Nanobody design against a Planctomycetota RNA-binding protein

The surface that the nanobody covers joins a strand near the target's N terminus, the loop after it and the face of a helix, with a second helix at one edge. Nonpolar side chains lie here beside exposed backbone and several positive charges. The target is an RNA-binding protein from a Planctomycetota bacterium, possibly a single domain of it.

Target sequence: MAGSNEISRRDGLTLAQAVKAAGLAETGGQGKFIIREGQIRVNGVPETKPGAQLKVGDRIAMDGEPEWIVTE

Starting nanobody (VHH, 121 residues): QVQLVESGGGLVQAGGSLRLSCAASGFISSSDLMAWYRQAPGKEREWVAAIVEAFGVIRYADSVKGRFTISRDNAKNTVYLQMNSLKPEDTAVYYCNVEDLGSDDDSYQYWGQGTQVTVSA

The two are predicted to dock like this:
Amino acid sequence: MAGSNEISRRDGLTLAQAVKAAGLAETGGQGKFIIREGQIRVNGVPETKPGAQLKVGDRIAMDGEPEWIVTE
Amino acid sequence: QVQLVESGGGLVQAGGSLRLSCAASGFISSSDLMAWYRQAPGKEREWVAAIVEAFGVIRYADSVKGRFTISRDNAKNTVYLQMNSLKPEDTAVYYCNVEDLGSDDDSYQYWGQGTQVTVSA
């Protein structure tokens, strides 16, 4: 019930962590692979760096999956 | 080294409720992904619910939304799955899973031994 498809970055959040937490990948290794292939978009633009730090308001998307938003 | 022990399974009539527990030993960070999976006879293991407390994420499989609730008690190092309105289709061995999301190593996962849930018509 609480904020579906929202991820808090309170202590910092990388794209790889977000992809795994959101269930967009089955394993951490798969998450890094799909990021490096450009399957994950941040604010509509492919992001290929698994270690990219996410900011409040960033939107994370993958084809065929619900979009996720980064919050406080 | 983390060890996970599930409990709370059993036999229940359709429409009933059960609460599963997963007690963890060792290090469990608030940023770890804690999840429940289940496996029915002759079927592949399927994901049921997940929580990542540090990131405020709680997710459910469509088949259990509105009926199951995952929660975490950090003081007891324990994750719960409250299962309401149970159906015969929920019959399975339920497994607890913990994954460290902060490691640069490929994901570091721990699995419990499972607890049987049987829902009779």

All structures are models, and every effect on binding is predicted from them, not measured. Numbering is sequential along each chain, without an antibody scheme. Mutations always belong to the binder, and each variant is built on and compared with the incumbent, the best design so far.

1. The first variant combines G56T and R59K in CDR2 with E99Y in CDR3. Binder G56 grazes target E6 and S8. Binder R59 hydrogen-bonds to the target's A21 backbone and lies against A22 and W68, while binder E99 forms a salt bridge with target K20. Computed binding goes down, and no reliable pose emerges. Tyrosine cannot keep the salt bridge, and lysine has fewer hydrogen-bond donors than arginine, so either may contribute.

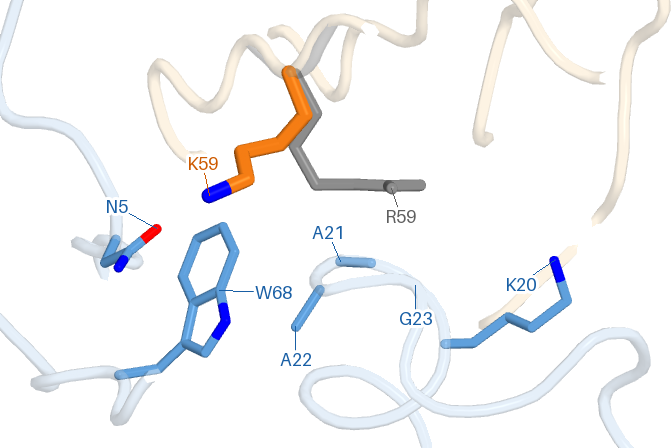
R59K overlaid on the earlier pose near target A21, A22 and W68, with the old side chain gray, the new one orange and target residues blue. These views use one predicted model apiece and draw its polar contacts as dashes; the text goes by what most predictions agree on, which may be fewer bonds.

2. Next come F55Y, V57F and D104Y. In CDR2, F55 rests on target I7, L13 and Q17 and makes a backbone-to-backbone hydrogen bond with S8, while V57 touches target I7, A21 and W68. In CDR3, the D104 backbone bonds to target K32. This is a poorer predicted binder, with an uncertain placement. Every replacement is larger, which suggests crowding, though its location is unresolved.

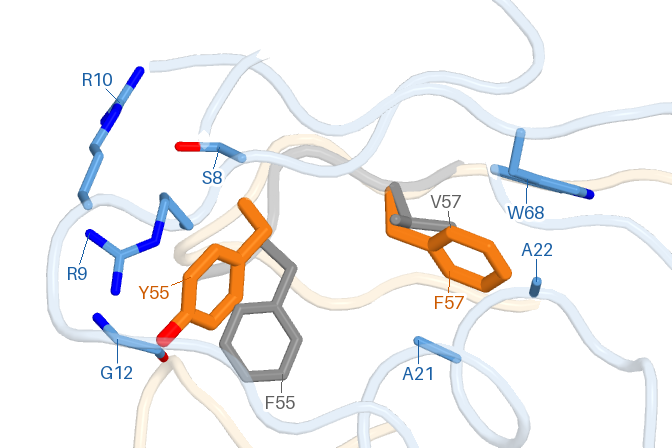
F55Y and V57F overlaid on the earlier pose near target S8, G12, A21 and W68.

3. F55W alone enlarges the ring that sits among target I7, L13 and Q17. The variant underperforms in silico and finds no dependable pose. Tryptophan keeps the aromatic character, so this site probably selects for shape as well as hydrophobicity.

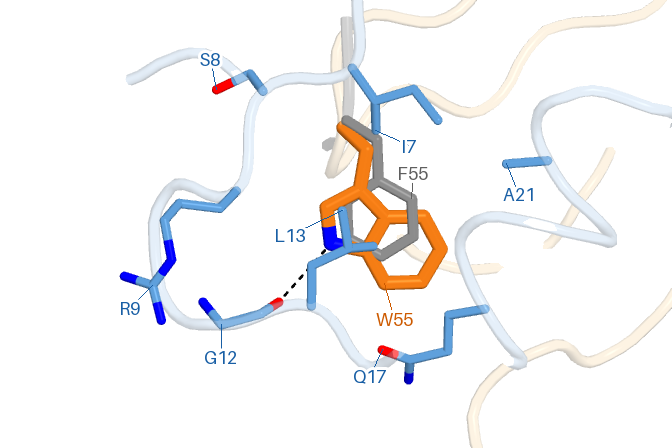
F55W beside target I7, L13 and Q17.

4. D106N neutralizes a CDR3 aspartate that only brushes target G29. The modelled interface improves, and this variant becomes the incumbent. Binder N106 has no lasting contact with the target, so the contacts do not explain the gain.

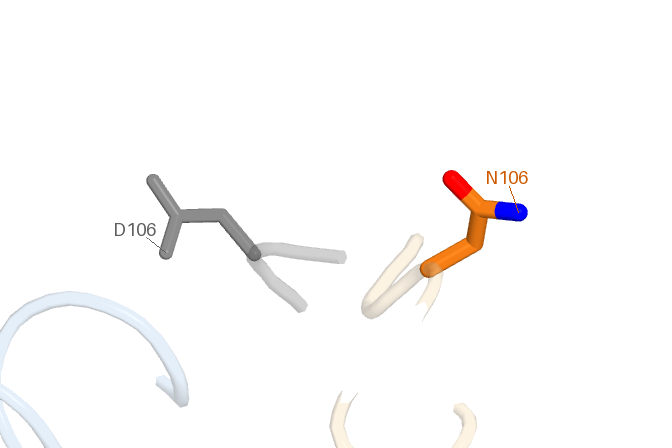
D106N, with the old binder overlaid on the new pose and no target residue near enough to draw.

5. D100P, S107G and Q109D all fall in CDR3. Of the old residues, only S107 reaches the target, lightly, at G28. Computed binding drops sharply, and the pose becomes uncertain. Little direct contact is at stake, so the cause may be a change in loop shape, for example through proline's restricted backbone.

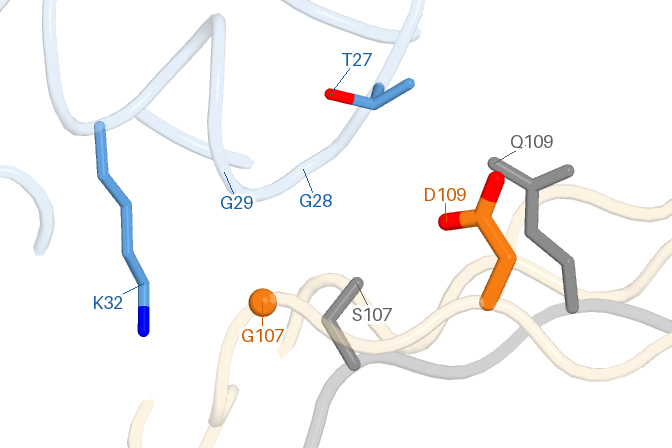
Q109D and S107G near target T27, G28, G29 and K32.

6. G56R adds a long side chain to CDR2, where glycine just reaches target E6. The result is a better predicted binder and the new incumbent. Binder R56 lies against target S8, although it approaches the like charge of target R10, and a backbone hydrogen bond from binder L101 to target Q17 disappears. The added contact with the strand seems to outweigh these costs.

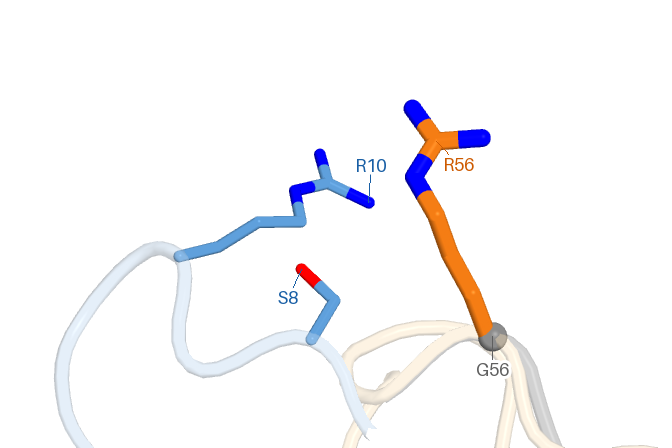
G56R beside target S8 and R10.

7. L33A shortens the CDR1 leucine that leans on target K20, and R56G removes the arginine lying on target S8. The modelled interface deteriorates badly, leaving no credible pose. The design amounts to variant 4 plus L33A, and variant 4 holds its pose with G56. This suggests that alanine is too short to support the target's lysine.

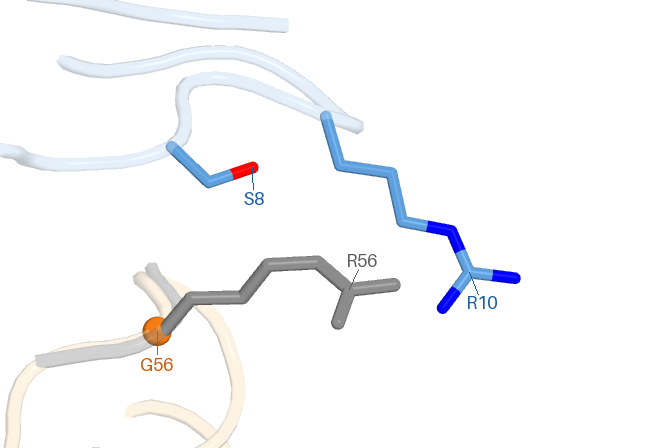
R56G beside target S8 and R10.

8. V52L and V57E alter neighboring CDR2 valines. Both touch target A21, and V57 also meets target I7 and W68. The variant heavily underperforms in silico and cannot be placed with confidence. Burying a carboxylate on a nonpolar patch is probably costly, and the longer leucine may also fit poorly.

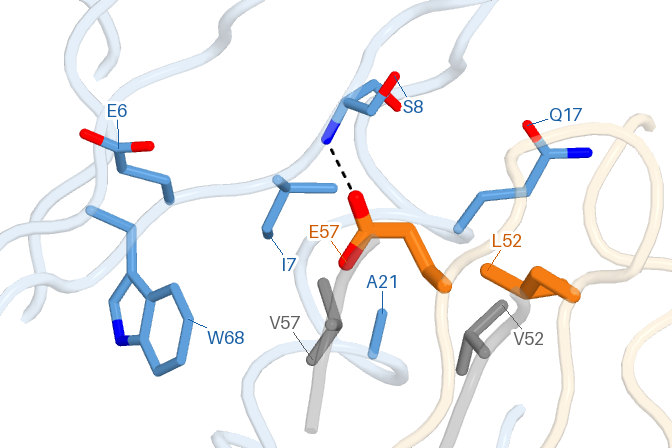
V57E and V52L near target I7, A21 and W68.

9. Y108V replaces a CDR3 tyrosine that has no persistent target contact. Computed binding is essentially unchanged, so the incumbent stays. The valine also stays clear of the target, and the backbone bond from binder L101 to target Q17 returns without evident benefit. Position 108 appears peripheral.

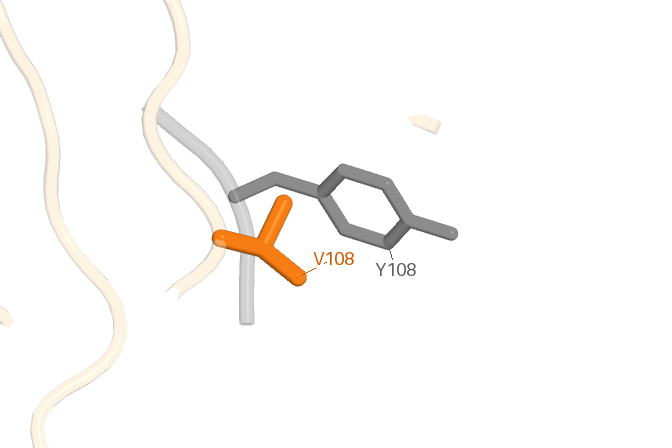
Y108V, with no target residue near enough to draw.

10. L33D, F55T and L101Y are tested together. Binder L33 contacts target K20, F55 occupies the target's I7, L13 and Q17 site, and L101 in CDR3 lies along the helix bearing target K20. This is a much poorer predicted binder, without a settled pose. Threonine probably cannot fill the space that the ring leaves, and any benefit from an acid near the lysine is hidden in the combination.

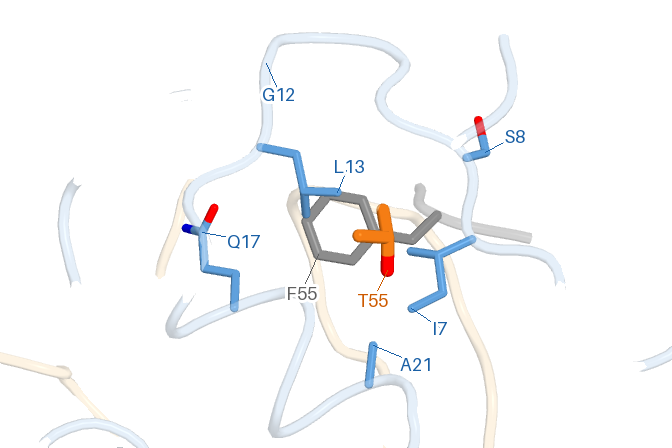
F55T beside target I7, L13 and Q17.

11. V57M lengthens the side chain facing target I7, A21 and W68. E99D shortens the acid that pairs with target K20 and bonds to the target's G28 backbone. Computed binding falls steeply, and no trustworthy pose remains. Both mutations preserve chemical class, so length may matter at one position or both.

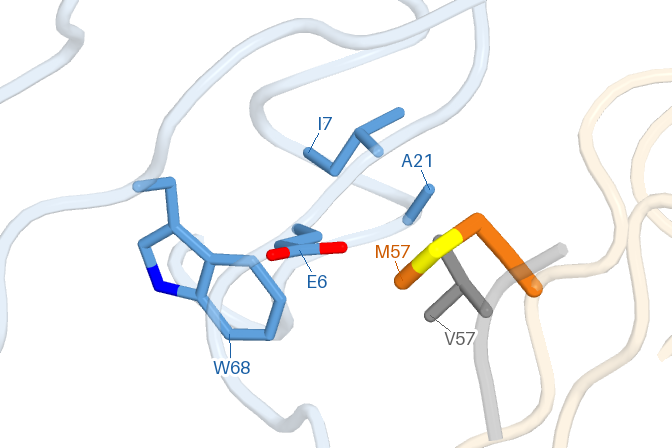
V57M beside target I7, A21 and W68.

12. F55E and R59E put acids in place of the ring on target I7, L13 and Q17 and the arginine on target A21, A22 and W68. The modelled interface deteriorates severely, and its geometry is uncertain. Glutamate probably suits neither place, since it covers nonpolar surface poorly and cannot donate a side-chain hydrogen bond to a backbone carbonyl.

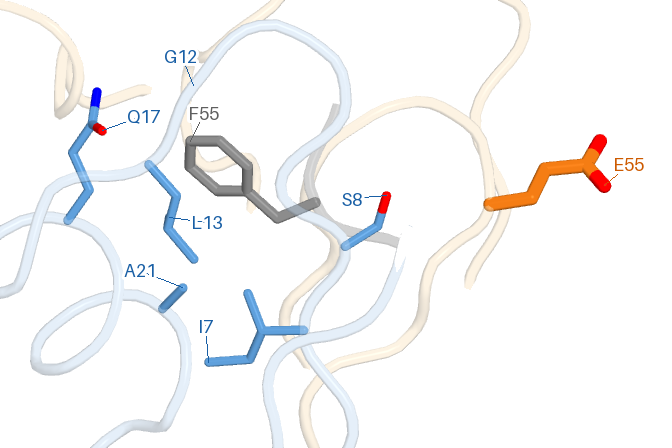
F55E overlaid on the earlier pose near target I7, L13 and Q17.

13. R59S and E99S trim the binder residues that reach the target's A21 backbone and K20 side chain, respectively. The variant underperforms by a wide margin in silico, with no reliable pose. Serine is likely too short to replace either interaction, although the two effects cannot be separated.

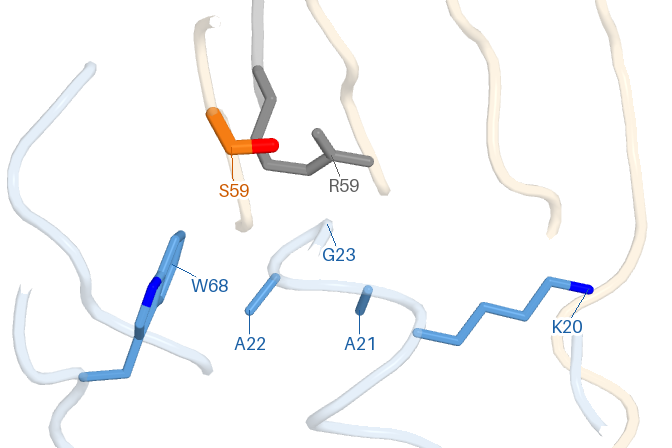
R59S near target K20, A21, A22 and W68.

14. L33E changes the leucine against target K20, and S103P changes a CDR3 serine whose backbone bonds to target K32. Computed binding goes up, making this the incumbent. Binder E33 forms a salt bridge with target K20, while P103 has no stable contact. Elsewhere, binder D105 pairs with target R36, binder R59 meets target G23 and nears the like charge of K20, and binder L101 leaves target A21. The new ion pairs are a plausible reason, but neither mutation is tested alone.

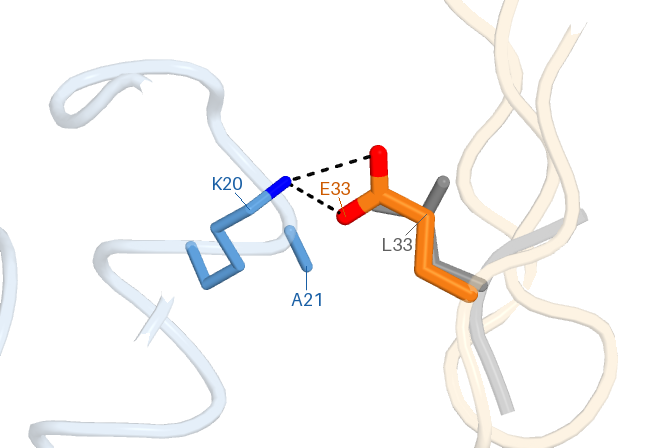
L33E beside target K20 and A21.

15. L101I, D104G and S107G revise CDR3. Binder L101 now touches target Q17 and G28, the D104 backbone bonds to target K32, and S107 rests on target G28. The variant outperforms the incumbent in silico and replaces it. Binder I101 sits against target Q17 and K20, G104 keeps the backbone bond, and G107 has no regular contact. Binder P103 now settles onto target T14, P50 and G51, so the three mutations may together let the loop fit more closely.

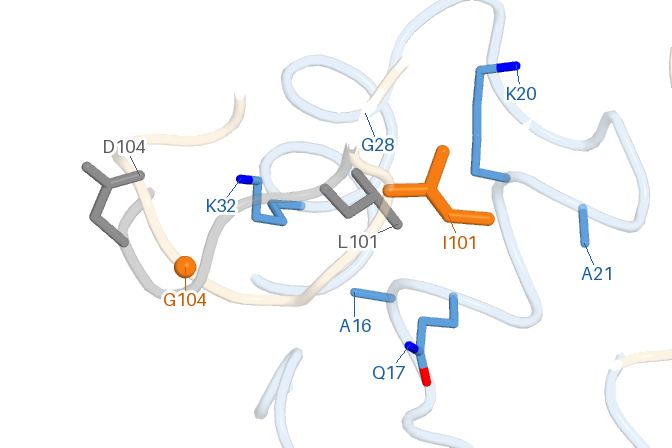
L101I and D104G near target Q17, K20, G28 and K32.

16. A54Q extends a CDR2 alanine that skims target S8 and R10. The modelled interface is about as good as before, and the incumbent is kept. Binder Q54 hydrogen-bonds to target R10 through its backbone, which apparently adds little at this edge.

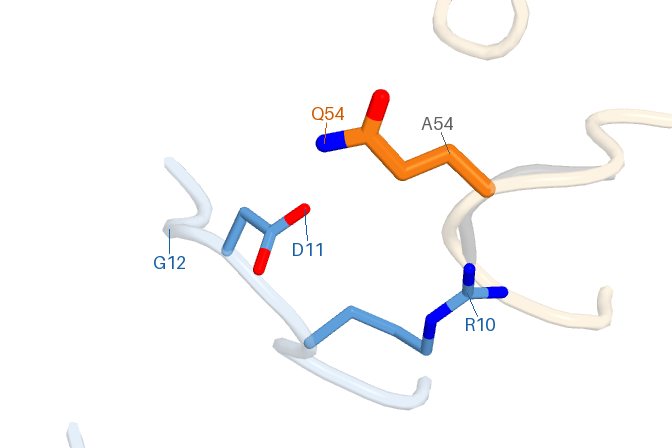
A54Q near target R10, D11 and G12.

17. I101R puts a positive charge in place of the isoleucine against target Q17 and K20. This is a far poorer predicted binder. The arginine keeps contact with Q17 but not K20, which binder E99 now lies against, and binder P103 lifts off target T14, P50 and G51. A long cation probably fits badly near the lysine and unseats the loop.

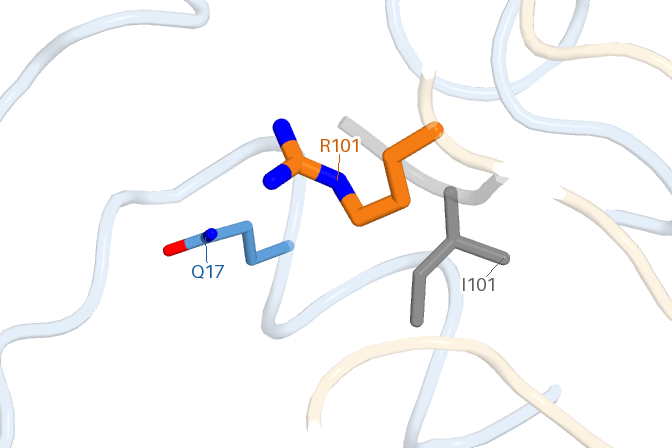
I101R beside target Q17, with the old binder overlaid on the new pose.

18. F55N and V57I change the CDR2 residues that together cover target I7, L13, Q17, A21 and W68. Computed binding goes down markedly. The pose shifts, with binder N55 hydrogen-bonding to target Q17 and the G12 backbone, and I57 touching only target A21. Binder S31 and A54 gain backbone bonds, but V52 and R56 lose their packing. The new hydrogen bonds evidently do not repay the lost nonpolar contact.

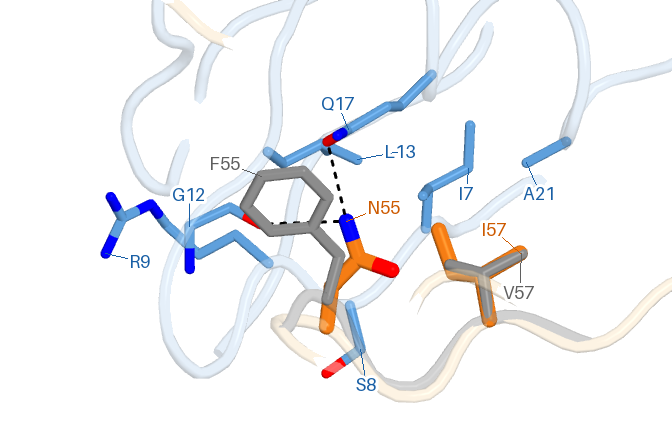
F55N and V57I near target I7, G12, Q17 and A21, with the old binder overlaid on the new pose.

19. A54E places an acid where alanine lightly meets target S8 and R10. In silico the variant roughly ties with the incumbent, which stays. Binder E54 makes the same backbone bond to target R10 as glutamine does and lies near the like charge of target D11. The side chain at this position seems to matter little.

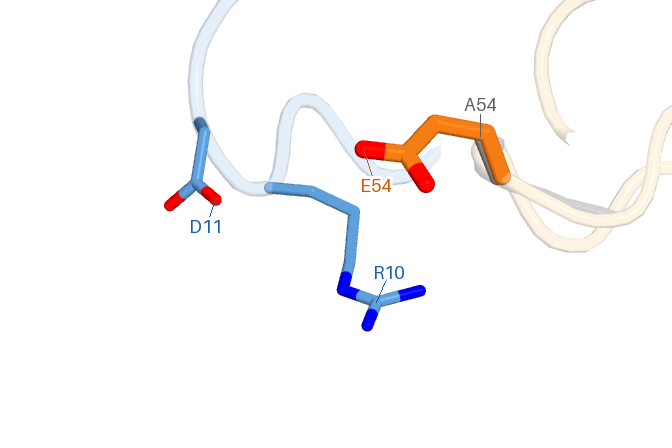
A54E near target R10 and D11.

The best design overall is variant 15, which carries L33E, G56R, L101I, S103P, D104G, D106N and S107G. It is a far better predicted binder than the start, and its interface is modelled with confidence.

Final sequence: QVQLVESGGGLVQAGGSLRLSCAASGFISSSDEMAWYRQAPGKEREWVAAIVEAFRVIRYADSVKGRFTISRDNAKNTVYLQMNSLKPEDTAVYYCNVEDIGPGDNGYQYWGQGTQVTVSA

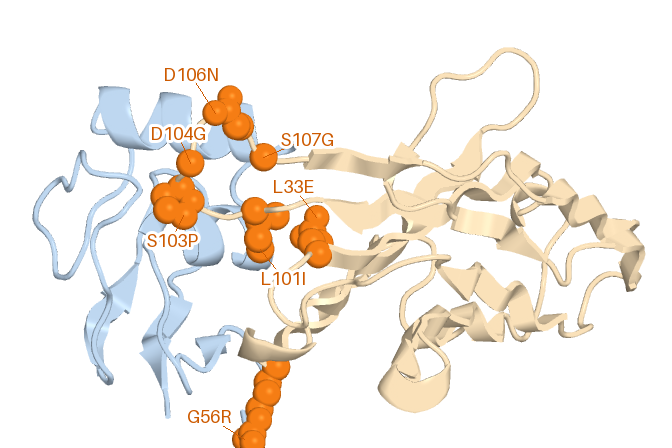
The final complex, with the target pale blue, the binder pale orange and side chains that differ from the start as orange spheres.

On this target, the predictions favor a closely fitted nonpolar core in CDR2. Binder F55 covers target I7, L13 and Q17, and small valines at binder 52 and 57 cover target A21, with V57 also reaching I7 and W68. Arginine suits binder 56, against target S8, and binder 59, at the target's A21 backbone and W68.

Around target K20, the models favor glutamates at binder 33 and 99 and a nonpolar residue such as isoleucine at 101. The favored CDR3 also lays P103 on target T14, P50 and G51, offers the G104 backbone to target K32, pairs D105 with target R36 and has a neutral asparagine at 106.

The predictions argue against tryptophan at binder 55, arginine at 101 and alanine at 33. Polar residues at 55 and replacements at 52, 57, 59 or 99 also fare poorly, though they are seen only in combinations. Binder positions 54 and 108 tolerate the changes tried but offer no computed gain.